The target is a winged helix-turn-helix transcriptional regulator from Actinomycetes: MALPRTYESQNCSIARSLEVVGDRWTLLVIRSAFEGVRRFDDFQDVLGVARNVLTDRLNRLCDEGIMRRVPYQVRPERHEYRLTRKGVELWPAMMTLLMWGDRHYAPEGAPGDRRPSGL

The starting design is a 67-residue minibinder: RDYAEHFLRFAEFYRDIARDEVEEERRRRGGDDDDEDVRRLLRELLREFARHVLIVLLAYFYFHFGA

This is the structural model for those sequences.
């Protein structure tokens, strides 16, 4: 038996979701995909992550059906990574997390509070 | 933070996904005259899109305009 199965012992859907997307790099890949990034080199440029880590995360997302590979060139073979219908269901969660993070962790305060007296 | 770009990109993403789903449904039907299944799929996809956007708009108002 290969442990850790820490999240499975929690017996809740949040823990089960974290088994799939609970890694920092995985969520940032998904965020970048929602921002329109589709190609491996572009993911790497935006995230600054090692190639082997990015490969592992993209493979996992494809294995889980959150993303899929779409060929755009045959010789040499090249493909894009695109969000699936399952993957786009994460958009409200990602946007809510983004807004929460902007409120509590953005430098210089909340980015959405633009009152003139505070300029 | 200007969230409008995020909504625009999501609409484009969803349009592309909906197009792929509709094309696959038509291929599964052989391209013949049973458009009711395609229309049902399209209505379902539009309902889902609206649900996603509504949830995020409510979250936006909660964090920026909720009293």
């Amino acid at each position: 038996m290969a442990l850790p199965r820490t999240y499975e012992s929690q017996n809740c859907s949040i823990a089960r979701s974290l088994e799939v997307v609970g890694d920092r790099w995985t969520l940032l890949v998904i965020r970048s995909a929602f921002e329109g990034v589709r190609r491996f080199d572009d993911f790497q440029d935006v995230l600054g992550v090692a190639r082997n880590v990015l490969t592992d995360r993209l493979n996992r997302l494809c294995d889980e059906g959150i993303m899929r590979r779409v060929p755009y060139q045959v010789r040499p073979e090249r493909h894009e990574y695109r969000l699936t219908r399952k993957g786009v269901e994460l958009w409200p969660a990602m946007m809510t997390l983004l807004m929460w993070g902007d409120r509590h962790y953005a430098p210089e305060g909340a980015p959405g509070d633009r009152r003139p007296s505070g300029l | 933070r200007d969230y409008a770009e995020h909504f625009l990109r999501f609409a484009e993403f969803y349009r592309d996904i909906a197009r792929d789903e509709v094309e696959e449904e038509r291929r599964r039907r052989g391209g013949d005259d049973d458009d009711e299944d395609v229309r049902r799929l399209l209505r379902e996809l539009l309902r889902e899109f609206a649900r996603h956007v509504l949830i995020v708009l409510l979250a936006y108002f909660y964090f920026h305009f909720g009293a």

The site is largely helical. The target's F34, V88, W91, P92, M95 and M99 form a nonpolar surface, bordered by charged residues including R31, E35, R38, R68, R85 and D102. Two binder helices lie against it.

All structures and binding effects here are computed and would need experimental confirmation. Each design makes replacements in the reference, meaning the best binder so far, and is compared with it.

## Design 1: E25F

Binder E25, in helix 1, has no persistent contact with the target. Predicted effect of E25F on affinity: none. Phenylalanine finds no partner either, so this position probably lies outside the interface.

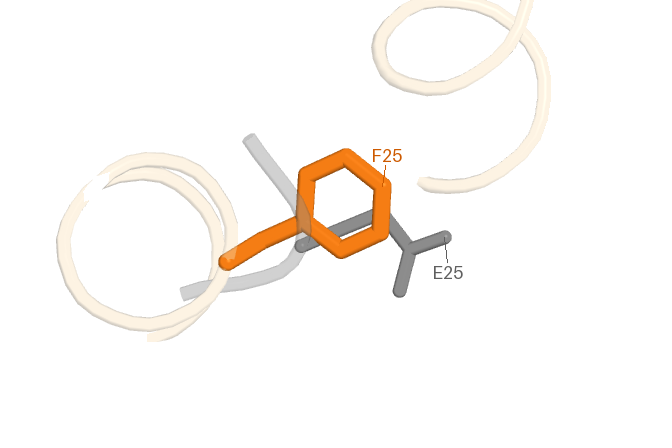
E25F, with no target residue near enough to draw; close-ups show old side chains in gray, new ones in orange and target residues in blue. Dashes in these pictures mark polar contacts in a single prediction; the discussion ignores those that don't recur across predictions.

## Design 2: R9K

R9, in helix 1, rests against target E35 and hydrogen-bonds to its backbone. R9K appears to have little effect on predicted binding. Lysine keeps the packing without the hydrogen bond, suggesting that this bond contributes little.

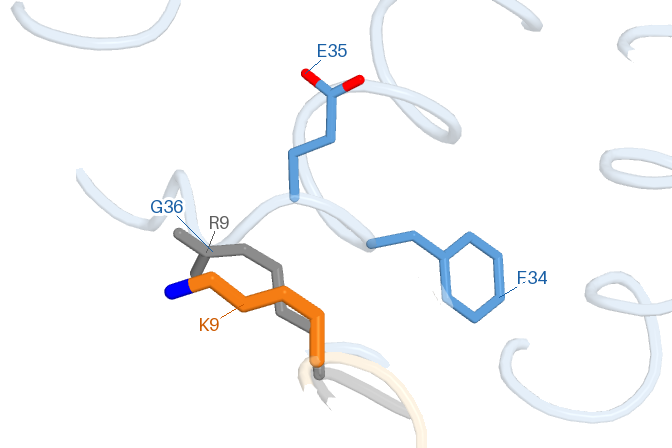
R9K beside target F34, E35 and G36.

## Design 3: D20E

D20, in helix 1, forms a salt bridge with target R68. The D20E variant is compared with the reference, and its predicted binding is judged equivalent. The longer glutamate reaches target R82 as well as R68, but exposed ion pairs compete with water and may add little.

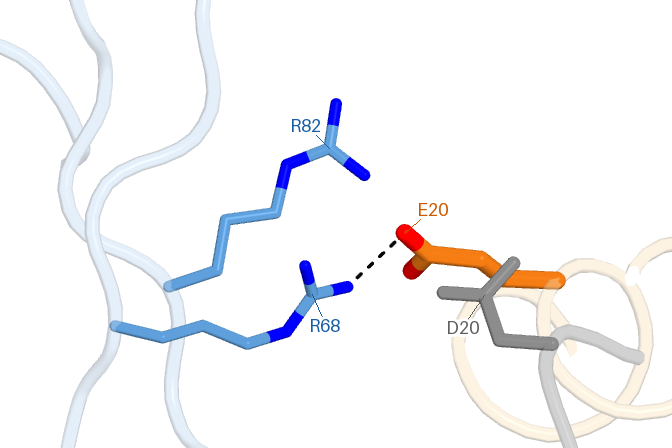
D20E with target R68 and R82.

## Design 4: V56F

V56, in helix 2, sits against target W91, P92 and M95. Expected effect of V56F on affinity: detrimental. The ring trades P92 for target M99, and binder F7 loses contact with W91. The extra bulk probably disturbs a close fit, so valine stays.

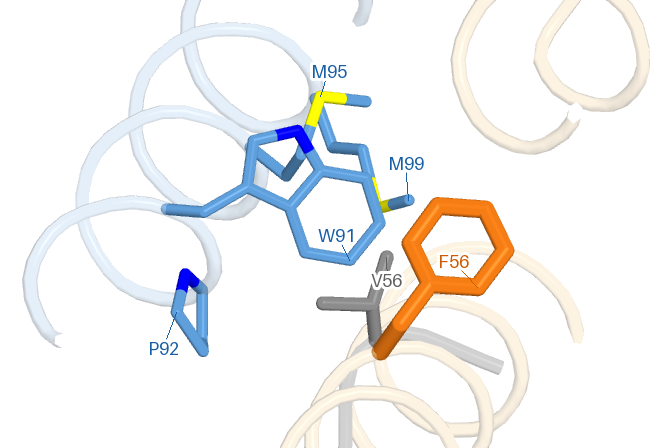
V56F among target W91, P92, M95 and M99.

## Design 5: R1S, H6E, F13Y

The terminal R1 pairs with target D102 and touches P111. In helix 1, H6 contacts target M95 and L98, while F13 contacts A33, F34, G36 and L83. Together, R1S, H6E and F13Y appear to improve predicted binding greatly, and this design becomes the reference.

S1 only grazes the target. E6 keeps M95 and forms a salt bridge with target R31, while Y13 lies against target R38 and L83, hydrogen-bonding to the L83 backbone. These polar pairings may help, but no replacement can be credited individually.

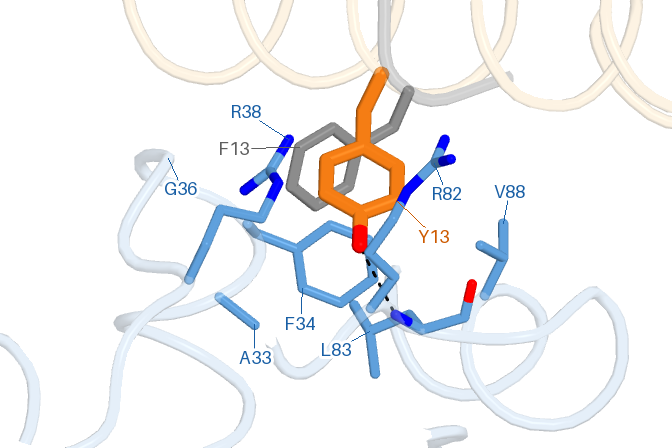
F13Y near target A33, F34, G36, R38 and L83.

## Design 6: L41V, L45G

In helix 2, L41 brushes target R85 and L45 packs against it. The L41V/L45G variant is judged far worse than the reference in predicted binding. Neither new residue holds a target contact, and binder E21 loses its packing on R85, although binder Y14 gains a hydrogen bond there. Lost nonpolar cover and glycine's tendency to destabilize helices are plausible causes.

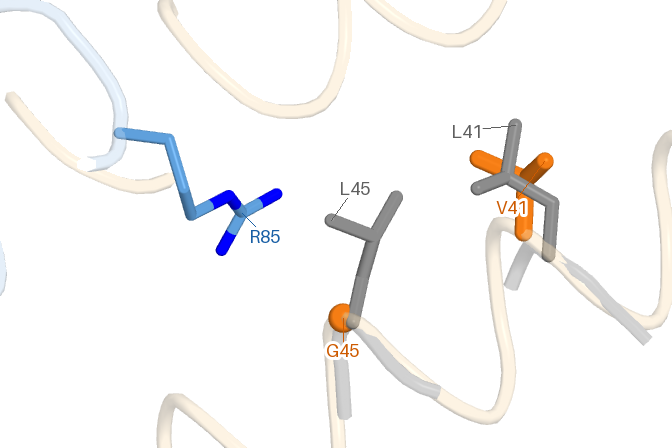
L41V and L45G beside target R85.

## Design 7: Y13I

Y13 touches target R38 and L83 and hydrogen-bonds to the latter's backbone. Predicted effect of Y13I on affinity: beneficial, giving a new reference. Isoleucine contacts target F34 and L83, while binder I17 gains target T84. A compact nonpolar group seems to fit here better than tyrosine, even without the hydrogen bond.

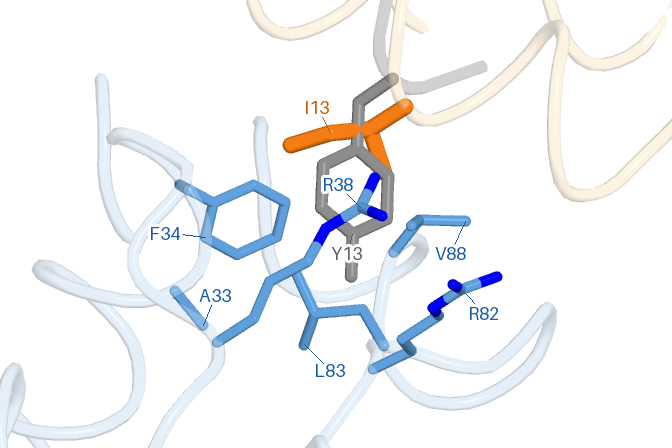
Y13I near target F34, R38 and L83.

## Design 8: F7L, E25F, H52M

F7, in helix 1, packs against target W91, E25 has no partner, and H52, in helix 2, meets target W91 and P92. F7L, E25F and H52M together appear to leave predicted binding about the same, so none is kept. L7 only skims W91, F25 stays clear, and M52 retains just P92. Some loss of contact with W91 seems tolerable.

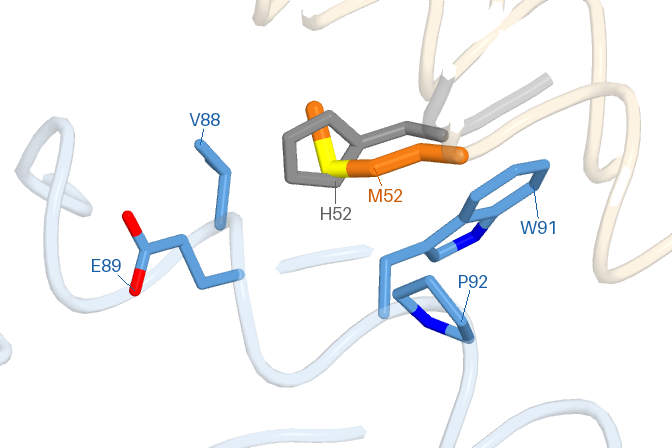
H52M near target V88, E89, W91 and P92.

## Design 9: D20E

In the current reference, D20 still pairs with target R68. The D20E variant is again judged equivalent in predicted binding. Glutamate now bridges to R68 alone, and either acid seems adequate.

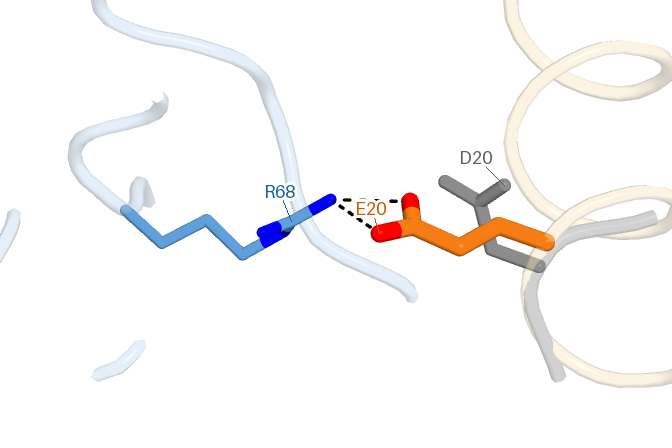
D20E with target R68.

## Design 10: Y14M

Y14, in helix 1, lies against target V88. Expected effect of Y14M on affinity: detrimental. Methionine still reaches V88, but binder I17 loses target T84 and R85, and binder E48 approaches the like-charged target E89. The rigid ring may help hold its neighbors in position.

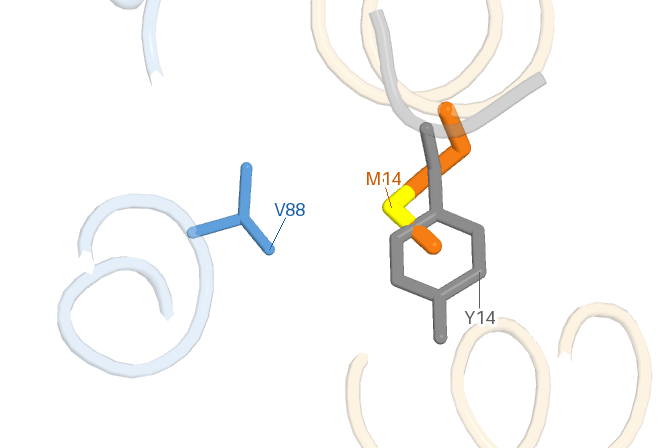
Y14M against target V88.

## Design 11: Y3R, L45F, F63M

Y3, in helix 1, covers target M95, L98 and M99 and hydrogen-bonds to D102. L45 contacts target R85, and F63, in helix 2, lies on target T96, M99, W100 and R103. Y3R, L45F and F63M together appear to impair predicted binding severely.

R3 forms a salt bridge with D102 but abandons the nonpolar patch. F45 keeps R85, while M63 loses its packing on T96 and R103. Reduced burial is a likely cause, though its source is not isolated.

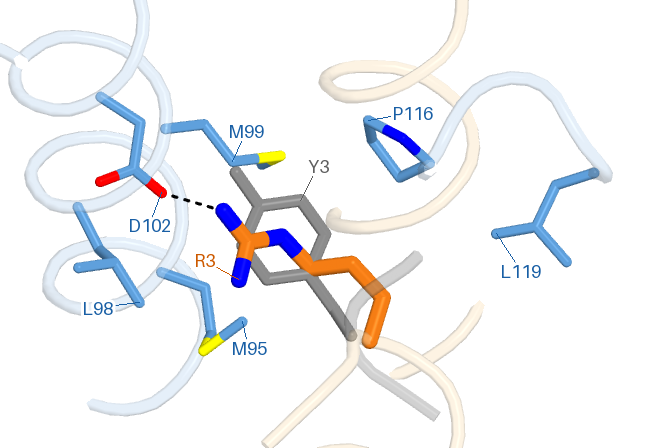
Y3R near target M95, L98, M99 and D102.

## Design 12: Y3F, L41I, H52E

Y3 joins the same nonpolar patch to target D102, L41 grazes target R85, and H52 meets target W91 and P92. The Y3F/L41I/H52E variant is judged far worse in predicted binding.

F3 loses L98 and, lacking a hydroxyl, the bond to D102. I41 makes no lasting contact, and E52 touches only P92. Both the missing hydroxyl and a charge beside a nonpolar surface could be costly.

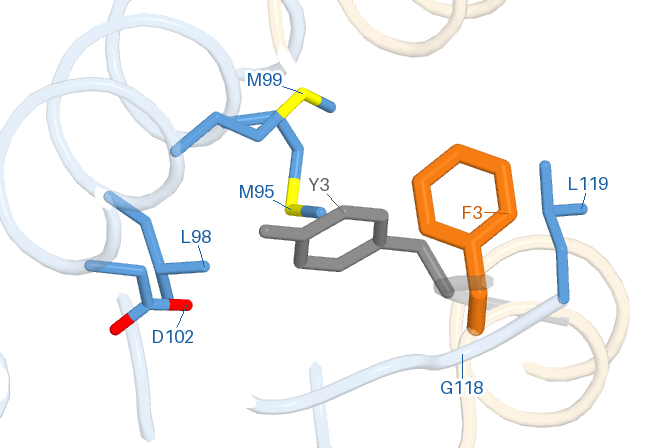
Y3F near target M95, L98, M99 and D102.

## Design 13: E6R, D20S, V53W

E6 pairs with target R31 and touches M95, D20 pairs with target R68, and V53, in helix 2, brushes target W91. Predicted effect of E6R, D20S and V53W on affinity: detrimental.

R6 switches its salt bridge to target E35, S20 scarcely reaches R68, and W53 still only brushes W91. Binder H52 and I55 both lose target P92. Altered ion pairs or a helix nudged by tryptophan could be responsible.

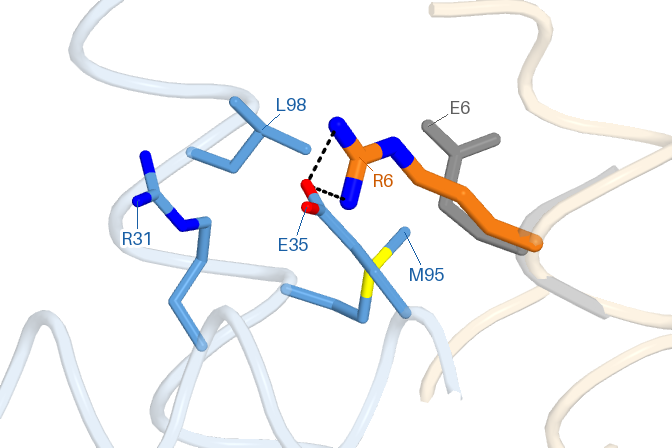
E6R among target R31, E35, M95 and L98.

## Design 14: H52F

H52 rests on target W91 and P92. H52F appears to have little effect on predicted binding. Phenylalanine additionally reaches target V88 and E89, but binder L45 loses target R85 and binder E48 nears the acidic E89. These changes may offset one another.

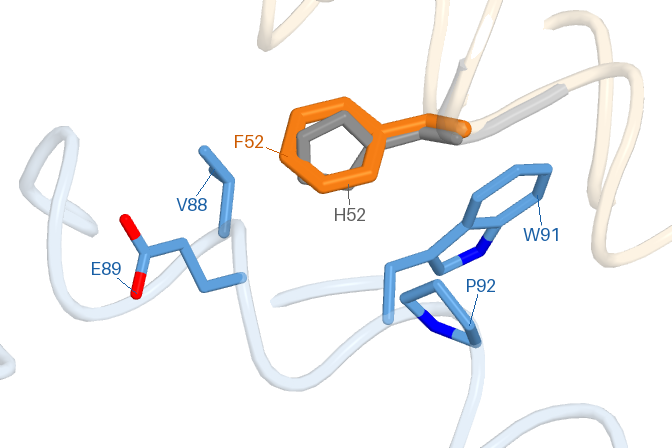
H52F against target V88, E89, W91 and P92.

## Design 15: I17V, H52S

I17, in helix 1, contacts target T84, R85 and V88, while H52 contacts target W91 and P92. The I17V/H52S variant is judged better in predicted binding and becomes the reference.

V17 keeps the same partners, S52 retains only P92, and binder F10 loses target V88. The contacts do not explain the gain, although smaller side chains might let the helices settle more comfortably.

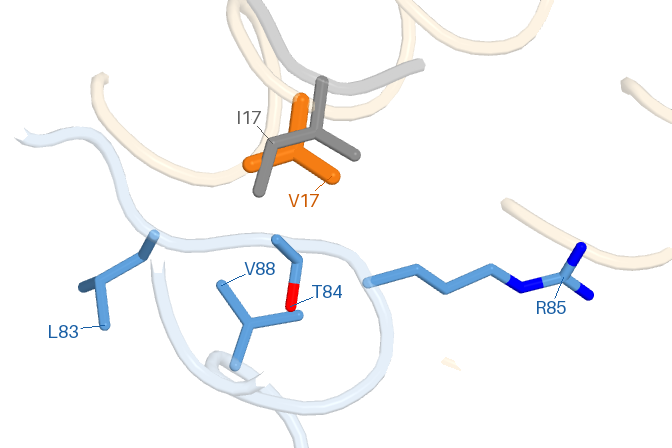
I17V beside target L83, T84, R85 and V88.

## Design 16: I13L, E21Q, F63Y

I13 now contacts target F34, E21 in helix 1 forms a salt bridge with target R85, and F63 lies on target M99, W100 and R103. Expected effect of I13L, E21Q and F63Y on affinity: detrimental.

L13 adds target L83 and V88, Y63 keeps its packing and gains a backbone hydrogen bond to R103, and Q21 replaces the salt bridge with a hydrogen bond. The lost charge may outweigh the added contacts, but is not tested alone.

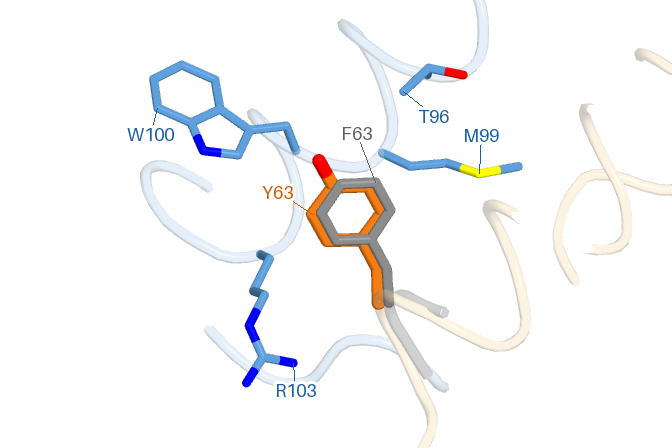
F63Y near target T96, M99, W100 and R103.

## The final design

Design 15 is the best overall, with a confidently modelled interface and far better predicted binding than the start. It carries R1S, H6E, F13I, I17V and H52S.

Its sequence is: SDYAEEFLRFAEIYRDVARDEVEEERRRRGGDDDDEDVRRLLRELLREFARSVLIVLLAYFYFHFGA

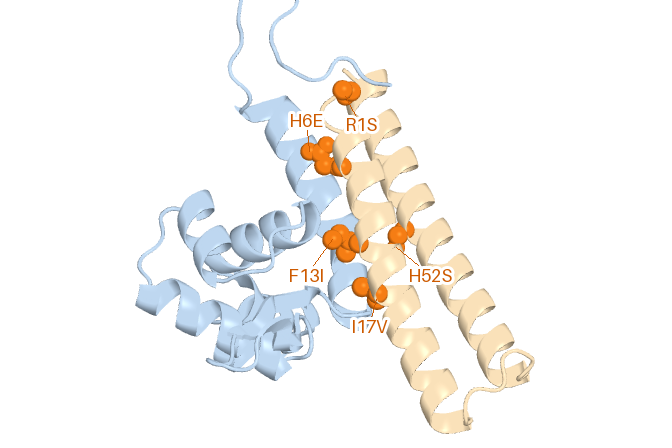
The final complex, with the target in pale blue, the binder in pale orange and side chains that differ from the start as orange spheres.

The predictions favor a closely fitted nonpolar center. Binder F7, F10, I55 and V56 cover target F34, W91, P92 and M95, while Y60 and F63 meet target M99. Single replacements support isoleucine over tyrosine at binder position 13, tyrosine over methionine at 14, and valine over phenylalanine at 56. Grouped replacements suggest, less firmly, keeping Y3 for both its ring and its hydroxyl, L45 against target R85, and small residues at 17 and 52.

At the rim, the favored design sets acids against the target's arginines: E6 with R31, D16 with R38, D20 with R68, and E21, E44 and E48 with R85. Binder positions 9, 20 and 25 tolerate R9K, D20E and E25F. The predictions argue against bulk at 56 and, more tentatively, against glycine at 45, an acid at 52, or removing the rim's negative charges.